A nanobody against the strands and loops of a cupin

A surface that mixes small polar side chains, scattered charges and a few nonpolar groups poses an awkward problem. A binder must shield the nonpolar groups from water while replacing the hydrogen bonds of any polar groups it buries. The site studied here, formed by strands and loops of a cupin from Alphaproteobacteria, was of this kind. All structures and changes in binding came from computation, not from experiment.

Target sequence: MNIGTSILFENEKIRIWDFKLAQGQSTELHRHLHDYLFVYVTPDNELSITVPNGRDYVQRSPDGYVGYFELPETEDPQMTHMATNIGKGVHRQILVEFLETKKAYAD

Starting nanobody: DVQLVESGGGLVQPGGSLRLSCAASESISRLPSSAWYRQGPGEQRELVAVIAGRSLIKYADSVKGRFTISRDNAKNMVYLLMSNLRPEDTAVYYCNRGANSPWGQGTQVTVSS

The two are predicted to dock like this:
Amino acid sequence: MNIGTSILFENEKIRIWDFKLAQGQSTELHRHLHDYLFVYVTPDNELSITVPNGRDYVQRSPDGYVGYFELPETEDPQMTHMATNIGKGVHRQILVEFLETKKAYAD
Amino acid sequence: DVQLVESGGGLVQPGGSLRLSCAASESISRLPSSAWYRQGPGEQRELVAVIAGRSLIKYADSVKGRFTISRDNAKNMVYLLMSNLRPEDTAVYYCNRGANSPWGQGTQVTVSS
């Protein structure tokens, strides 16, 4: 499952993604299946997060913003979503998946 | 493959109006976004307007107040209503839905006296 733009590093424990969205661009709908974190590396980020089976929201965050998520054992609909860059510049972040946390509902 | 086909461009005088249309080969209600971009001669493609998710709309500062993006989910159509057109709006206009979607041929808008 691609949650980023390109893989920067991978071993048996972690996968590190570069994630980039030009202004107005969106990800595909993606499903998070591992615990993960991200770090925003661009300033003045504004992302519209669309959650088909949950609650949509807008995330506004500065450079250096960190999110860390431990996924529950029962699948959370909020963790299947897509993002659109509605800010005024490019959005970039570094994502890290913790591969040993793959959830049982992924199979 | 998702296909997006732009139409409605043409030659118009300054101050005029045009409505651009974008027909999608699959349901646009399932798309991550619906957006219009434009590319003028020798320029990079730039965002004009976007509908994000269900209903959030953003415009480029250069077109705010003059252009209106809308969509009709039943018809799988995205529209760009352009009013008070200026020579600087001359460009090929493209619609697109996301980072991995291919670009169409676009529709030429020429604003000239």
């Amino acid at each position: 499952m691609n949650i980023g733009t390109s893989i920067l590093f991978e071993n048996e424990k972690i996968r590190i993604w570069d994630f980039k969205l030009a202004q107005g661009q969106s990800t595909e709908l993606h499903r998070h299946l591992h615990d993960y974190l991200f770090v925003y590396v661009t300033p003045d980020n504004e992302l519209s997060i669309t959650v088909p089976n949950g609650r949509d929201y807008v995330q506004r965050s500065p450079d250096g913003y960190v999110g860390y998520f431990e996924l529950p054992e029962t699948e959370d609909p909020q963790m299947t979503h897509m993002a659109t860059n509605i800010g005024k510049g490019v959005h970039r972040q570094i994502l890290v998946e913790f591969l040993e946390t793959k959830k049982a509902y992924a199979d | 493959d998702v296909q997006l086909v732009e139409s409605g461009g043409g030659l118009v005088q300054p101050g005029g109006s045009l409505r651009l249309s974008c027909a999608a080969s699959e349901s646009i209600s399932r798309l991550p976004s619906s957006a219009w971009y434009r590319q003028g001669p020798g320029e990079q493609r730039e965002l004009v307007a976007v509908i994000a998710g269900r209903s959030l709309i953003k415009y480029a500062d250069s077109v705010k107040g003059r252009f209106t993006i809308s969509r009709d989910n039943a018809k799988n159509m995205v529209y760009l209503l352009m009013s008070n057109l200026r020579p600087e709006d001359t460009a090929v206009y493209y619609c697109n839905r996301g980072a991995n979607s291919p670009w169409g041929q676009g529709t030429q808008v020429t604003v000239s006296s």

Residues were numbered sequentially along each chain, without an antibody numbering scheme. Each mutant was made from, and compared with, the best design up to that point, called the parent. The swaps were all in the nanobody's binding loops, CDR1, CDR2 and CDR3.

1. Ala52Ile caused a large decrease in predicted affinity. In the parent, the methyl group of this CDR2 alanine rested against target Thr84, whereas the mutant could not be placed on the target with confidence. Isoleucine is bulky and branches close to the backbone, so it may have been too large for this spot. The swap was dropped.

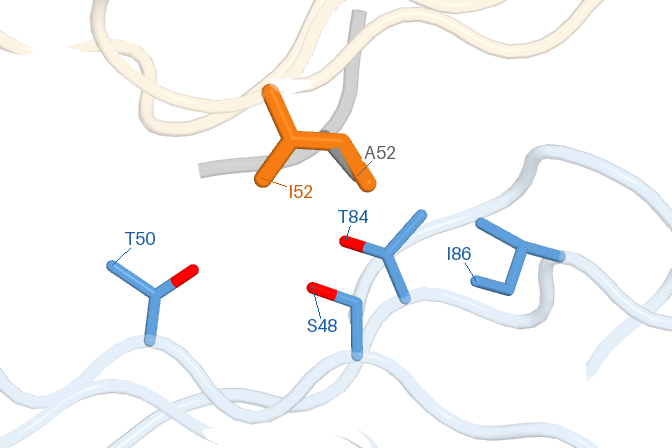
Ala52Ile near target Ser48, Thr50, Thr84 and Ile86, with the old side chain gray, the new one orange and the target residues blue. Each close-up shows one of several predicted models, with close polar atoms joined by dashes; some don't hold up in repeat predictions, and the text doesn't count them.

2. Pro32Tyr increased predicted affinity. The CDR1 proline had touched target Ser26 and Met82; tyrosine kept the Met82 contact and also lay against Glu28, forming a hydrogen bond with it. Elsewhere, binder Leu31 reached target Pro52, and binder Ala99 reached Thr27. A broad ring with a polar tip plausibly suited these mixed surroundings. This mutant became the parent.

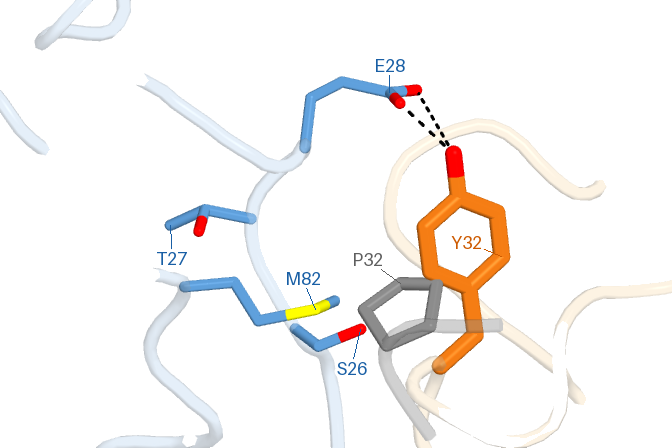
Pro32Tyr with target Ser26, Thr27, Glu28 and Met82.

3. Leu31Val + Ser33Pro + Arg54Trp was expected to reduce affinity sharply. In CDR1, Leu31 had covered target Thr50 and Pro52, while Ser33 had hydrogen-bonded to Gly24 and Ser26. In CDR2, Arg54 had formed a salt bridge with target Asp56 and bonded to the backbone of Val51 and Pro52. No reliable complex emerged. A shorter side chain, a missing backbone NH and a lost charge were all possible causes, and the parent was retained.

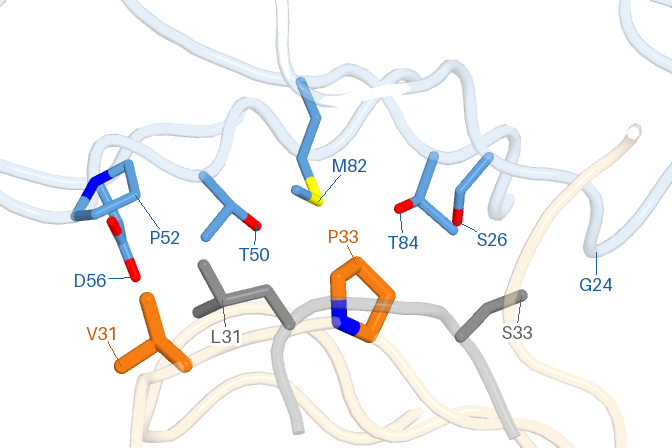
Ser33Pro and Leu31Val among target Gly24, Ser26, Thr50, Pro52 and Met82.

4. With Ser33Thr + Ala52Val, predicted affinity decreased. Thr33 gave up the serine's bonds to target Gly24 and Ser26 for one to Thr84, and Val52 touched Ser48 as well as Thr84. Binder Arg54 lost its bond to the target's Val51 backbone. Two enlarged side chains meeting at Thr84 may have displaced CDR2, although their effects could not be separated. Neither was kept.

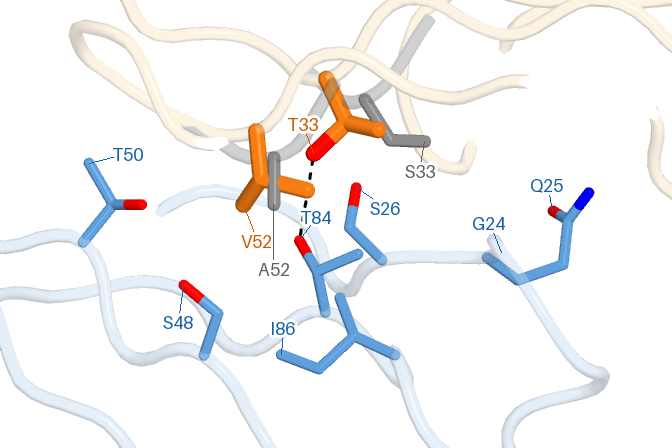
Ser33Thr and Ala52Val with target Gly24, Ser26, Ser48 and Thr84.

5. Ala52Pro + Ala99Gly also lowered predicted affinity. The binder's new proline touched target Ser48, Thr84 and Ile86 and made a backbone hydrogen bond to Thr84, but binder Leu56 lost contact with Ile86. In CDR3, Ala99 had touched Thr27 and paired its backbone with that of Ser26. Gly99 only grazed target Gln25, and the pairing passed to binder Gly98. The new contacts apparently did not repay the losses, and the parent stood.

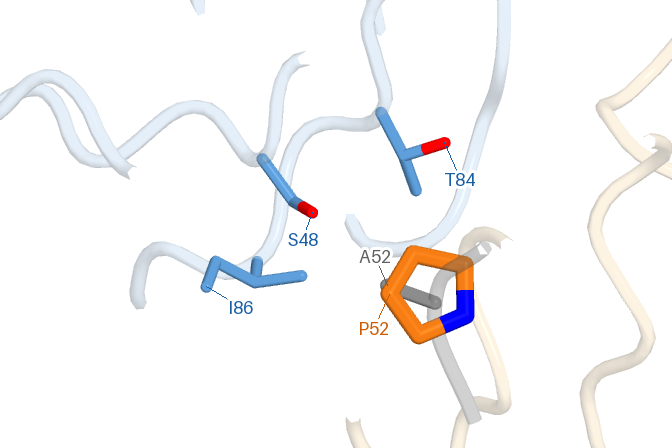
Ala52Pro beside target Ser48, Thr84 and Ile86.

6. For Leu31Tyr + Ser33Ala + Gly53Phe, the decrease in predicted affinity was large. Binder Leu31 and, faintly, Gly53 had both touched target Thr50, so two aromatic rings may have competed for little space. Alanine also removed the Ser33 hydroxyl that had bonded to the target's Gly24 backbone. Without a dependable model of the complex, no single swap could be blamed, and the mutant was set aside.

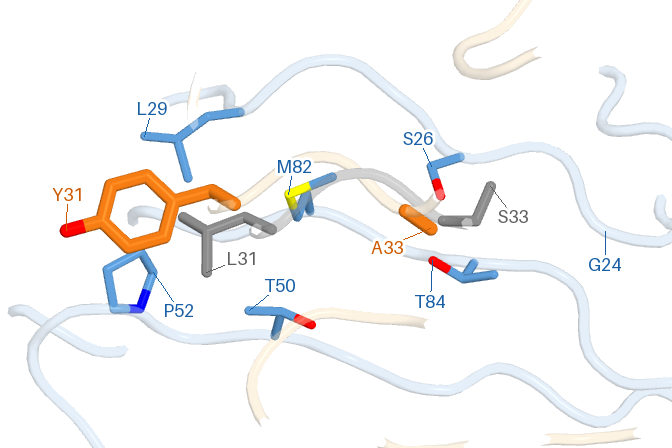
Leu31Tyr and Ser33Ala near target Gly24, Ser26, Thr50 and Pro52.

7. Asn96Asp + Ala99Ser + Asn100His was expected to reduce affinity greatly. Of these CDR3 residues, Asn96 had only brushed target Gln25, Ala99 had held Ser26 and Thr27, and Asn100 had hydrogen-bonded to Glu28. The mutant's binding position was too uncertain to interpret. Loss of the asparagine's bond to Glu28, or added polarity at the other two positions, could have contributed. None of the swaps was carried forward.

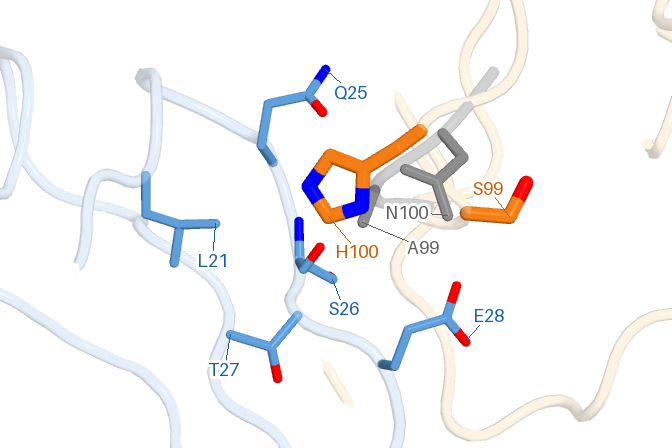
Asn100His and Ala99Ser along target Gln25, Ser26, Thr27 and Glu28.

8. Gly98Asn left predicted affinity essentially unchanged. The CDR3 glycine had lain loosely beside target Gln25 and Ser26. Asn98 formed a hydrogen bond to Gln25 through its backbone, while binder Ala99 slipped away from Thr27. Gain and loss may have cancelled, and the parent kept its glycine.

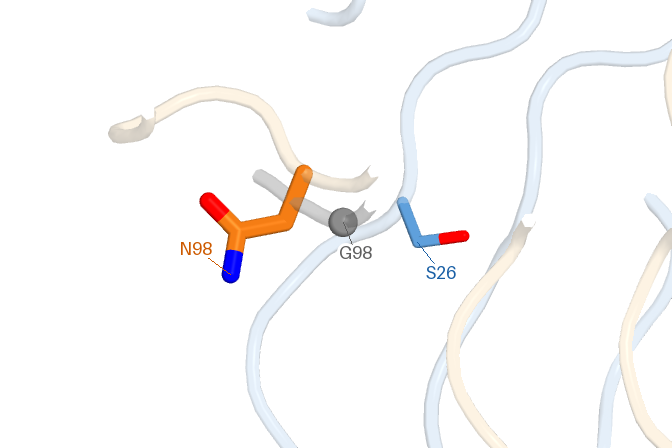
Gly98Asn next to target Ser26.

9. After Lys58Asn, predicted affinity decreased steeply. The CDR2 lysine had done two jobs, forming a salt bridge with target Glu46 while lying against Ile86. Asparagine is short and neutral and probably could do neither, although no trustworthy complex was obtained to show this. The swap was discarded.

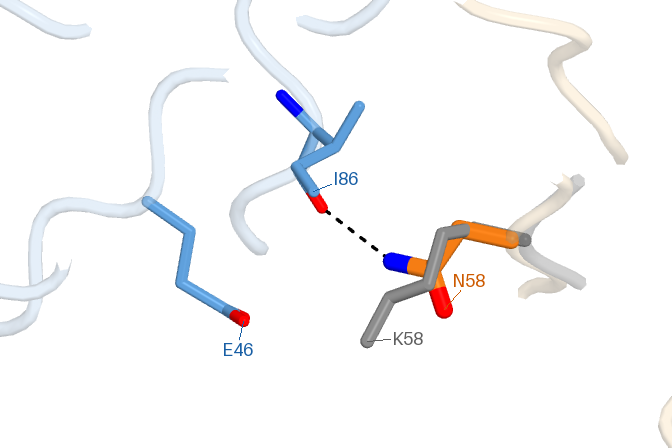
Lys58Asn with target Glu46 and Ile86.

10. Ala99Val made no appreciable difference to predicted affinity. Valine preserved the backbone pairing with target Ser26 and the contact with Thr27, and it fitted more closely against Ser26. The position evidently had room for a branched side chain, but extra contact with a small polar residue seemed to be worth little. The parent was unchanged.

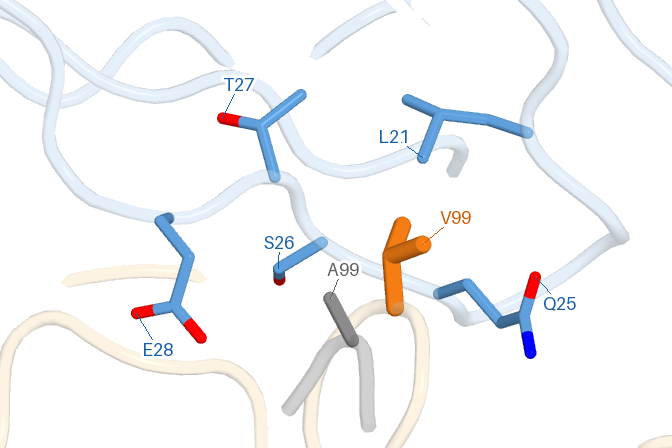
Ala99Val near target Leu21, Gln25, Ser26 and Thr27.

11. Leu56Thr + Lys58Arg was expected to enhance affinity. In CDR2, Leu56 had rested on target Ile86, whereas the smaller threonine only skimmed Ile86 and Ser48. Arg58 retained both the Glu46 salt bridge and the Ile86 contact, despite approaching the positive charge of target Arg60. Its broad guanidinium group may have engaged the carboxylate better, or threonine may have suited the partly polar strand. Both swaps entered the new parent, with the credit unresolved.

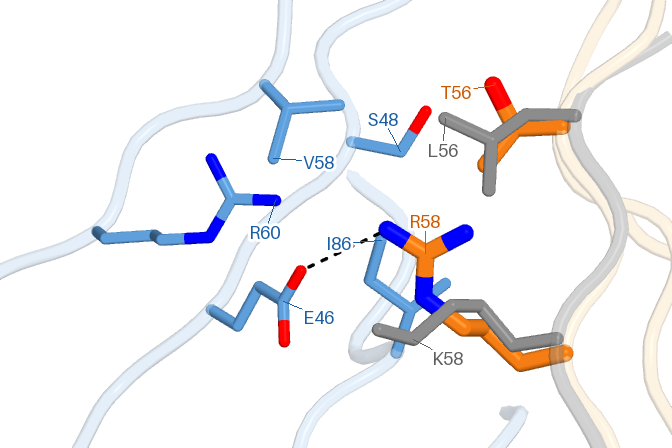
Lys58Arg and Leu56Thr facing target Glu46, Ser48, Arg60 and Ile86.

12. Gly53Asp decreased predicted affinity. Where the CDR2 glycine had hardly met target Thr50, aspartate pressed against it and hydrogen-bonded to Ser48. It also brought a negative charge close to target Asp56, and binder Arg54 lost its bond to the Val51 backbone and its close fit against Asp56. Repulsion or crowding probably outweighed the new bond, and glycine was retained.

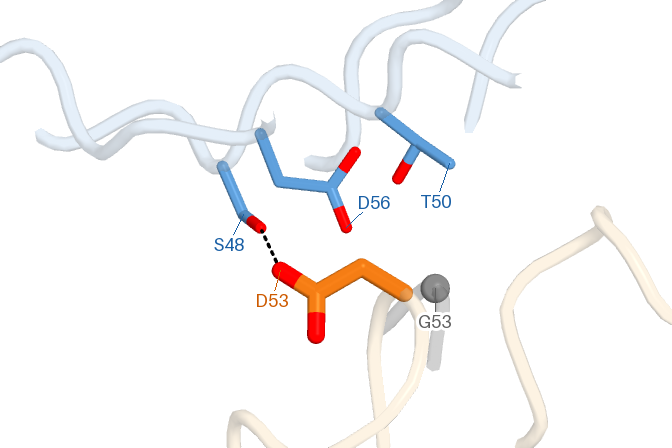
Gly53Asp with target Ser48, Thr50 and Asp56.

13. Predicted affinity stayed about the same with Asn96Leu. The CDR3 asparagine had been only marginally in touch with target Gln25, and leucine made no consistent contact at all. The position appeared to contribute little directly, and the swap was not adopted.

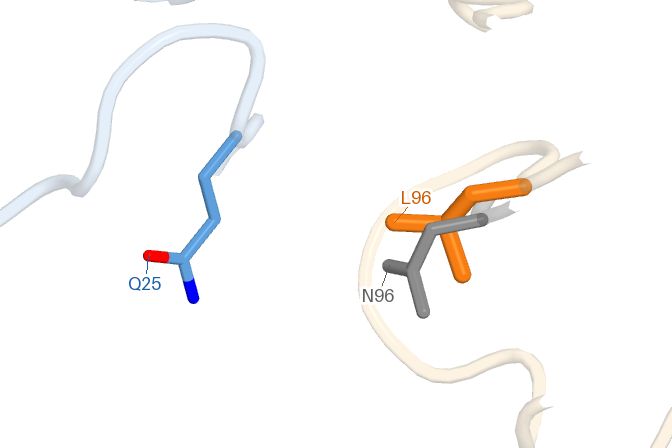
Asn96Leu near target Gln25.

14. Ser33Ala + Ser34Ala + Ala99Ile brought an increase in predicted affinity. Ser33, which in this parent rested on target Thr84, became an alanine in light contact with Ser26, Met82 and Thr84. Position 34 had no persistent contact before or after. Ile99 traded the alanine's Thr27 contact for Leu21 and Gln25 and paired its backbone with Ser26. Elsewhere in the binder, Tyr32 gained target Thr50 and Pro52, Leu31 released Pro52, and Ala35 settled against Gly24. Reaching the nonpolar Leu21, which valine had not done, may have helped, as may the resettling of CDR1. All three swaps passed together into the next parent.

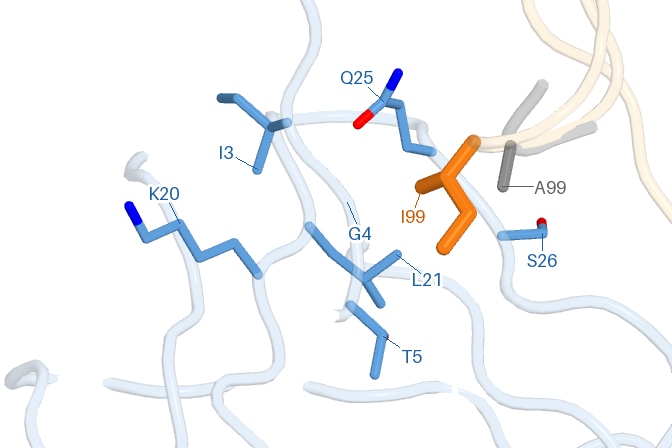
Ala99Ile with target Leu21, Gln25 and Ser26.

15. Tyr32Pro + Ala33Ser + Thr56Arg was expected to reduce affinity. Tyr32 had spanned target Thr50, Pro52 and Met82, but proline made only faint contact with Thr50 and Met82. Ser33 hydrogen-bonded to Thr84. Arg56 kept the bond to Ser48 that threonine had by now formed, but moved from Ile86 to Tyr57 and Val58, and binder Arg54 lost backbone bonds to target Val51 and Asp56. Removing the aromatic ring was a likely cause, in keeping with mutant 2, though it was not isolated here. The parent was kept.

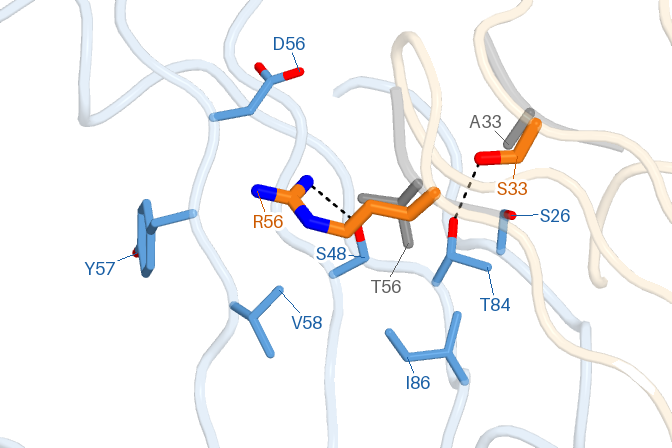
Thr56Arg and Ala33Ser among target Ser48, Tyr57, Val58, Thr84 and Ile86.

16. Arg54His + Arg97Lys had little effect on predicted affinity. In CDR2, histidine lost the arginine's salt bridge with target Asp56 and its bonds to Val51 and Pro52, keeping only a backbone hydrogen bond to Asp56. In CDR3, Arg97 no longer made the starting design's salt bridge with Glu28, and both it and lysine merely grazed Ser26. The contacts did not explain why so much could be lost at position 54 without apparent cost. Neither swap was adopted.

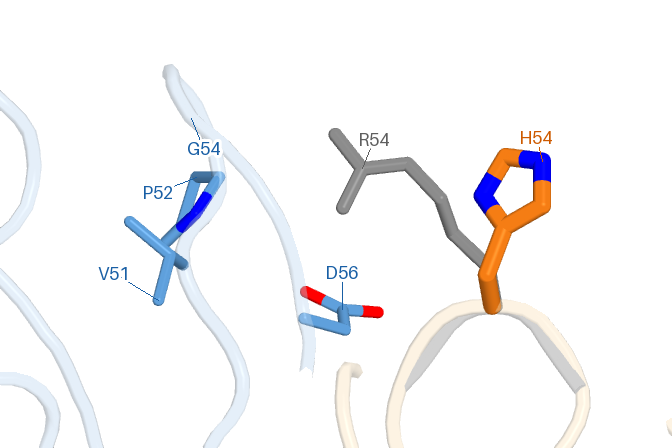
Arg54His beside target Val51, Pro52, Gly54 and Asp56.

The best design overall was mutant 14, which differed from the start by Pro32Tyr + Ser33Ala + Ser34Ala + Leu56Thr + Lys58Arg + Ala99Ile. Its predicted affinity was far higher than that of the starting nanobody, although its interface was modelled with only moderate confidence.

Final nanobody: DVQLVESGGGLVQPGGSLRLSCAASESISRLYAAAWYRQGPGEQRELVAVIAGRSTIRYADSVKGRFTISRDNAKNMVYLLMSNLRPEDTAVYYCNRGINSPWGQGTQVTVSS

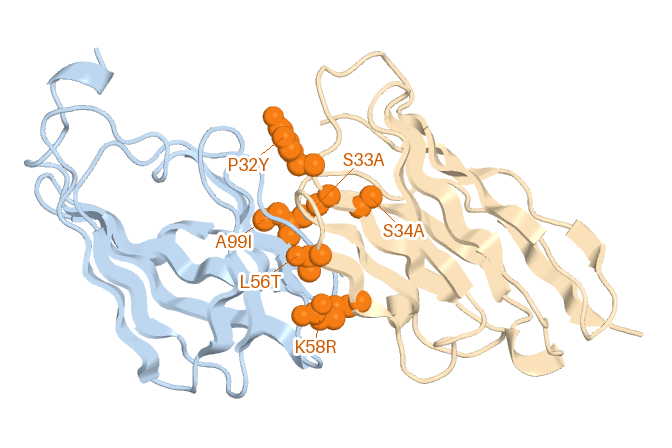
The whole final complex, with the target pale blue, the binder pale orange and the side chains that differ from the start shown as orange spheres.

For this target, the predictions favored an aromatic side chain at binder position 32, where tyrosine covered target Thr50, Pro52 and Met82, and a long, positively charged one at 58, reaching Glu46 alongside Ile86. They favored small residues between these, alanine at 52 against Thr84 and glycine at 53 by Thr50. Alanines at 33 and 34, threonine at 56 bonding to Ser48, and isoleucine at 99 against Leu21 were favored only as parts of combinations.

The modelled interface also included backbone pairing between binder position 99 and target Ser26, and a hydrogen bond from binder Asn100 to Glu28. In the framework, Tyr37 bonded to the backbone of target Gln23, Gly24 and Gln25, Leu47 lay against Gln23 and Gly24, and Asp61 paired with Lys88, although these binder residues were never varied. Binder Arg54 made extensive contacts but appeared replaceable by histidine. The predictions argued against bulk at 52, an acidic side chain at 53 near target Asp56, and a short, neutral residue at 58.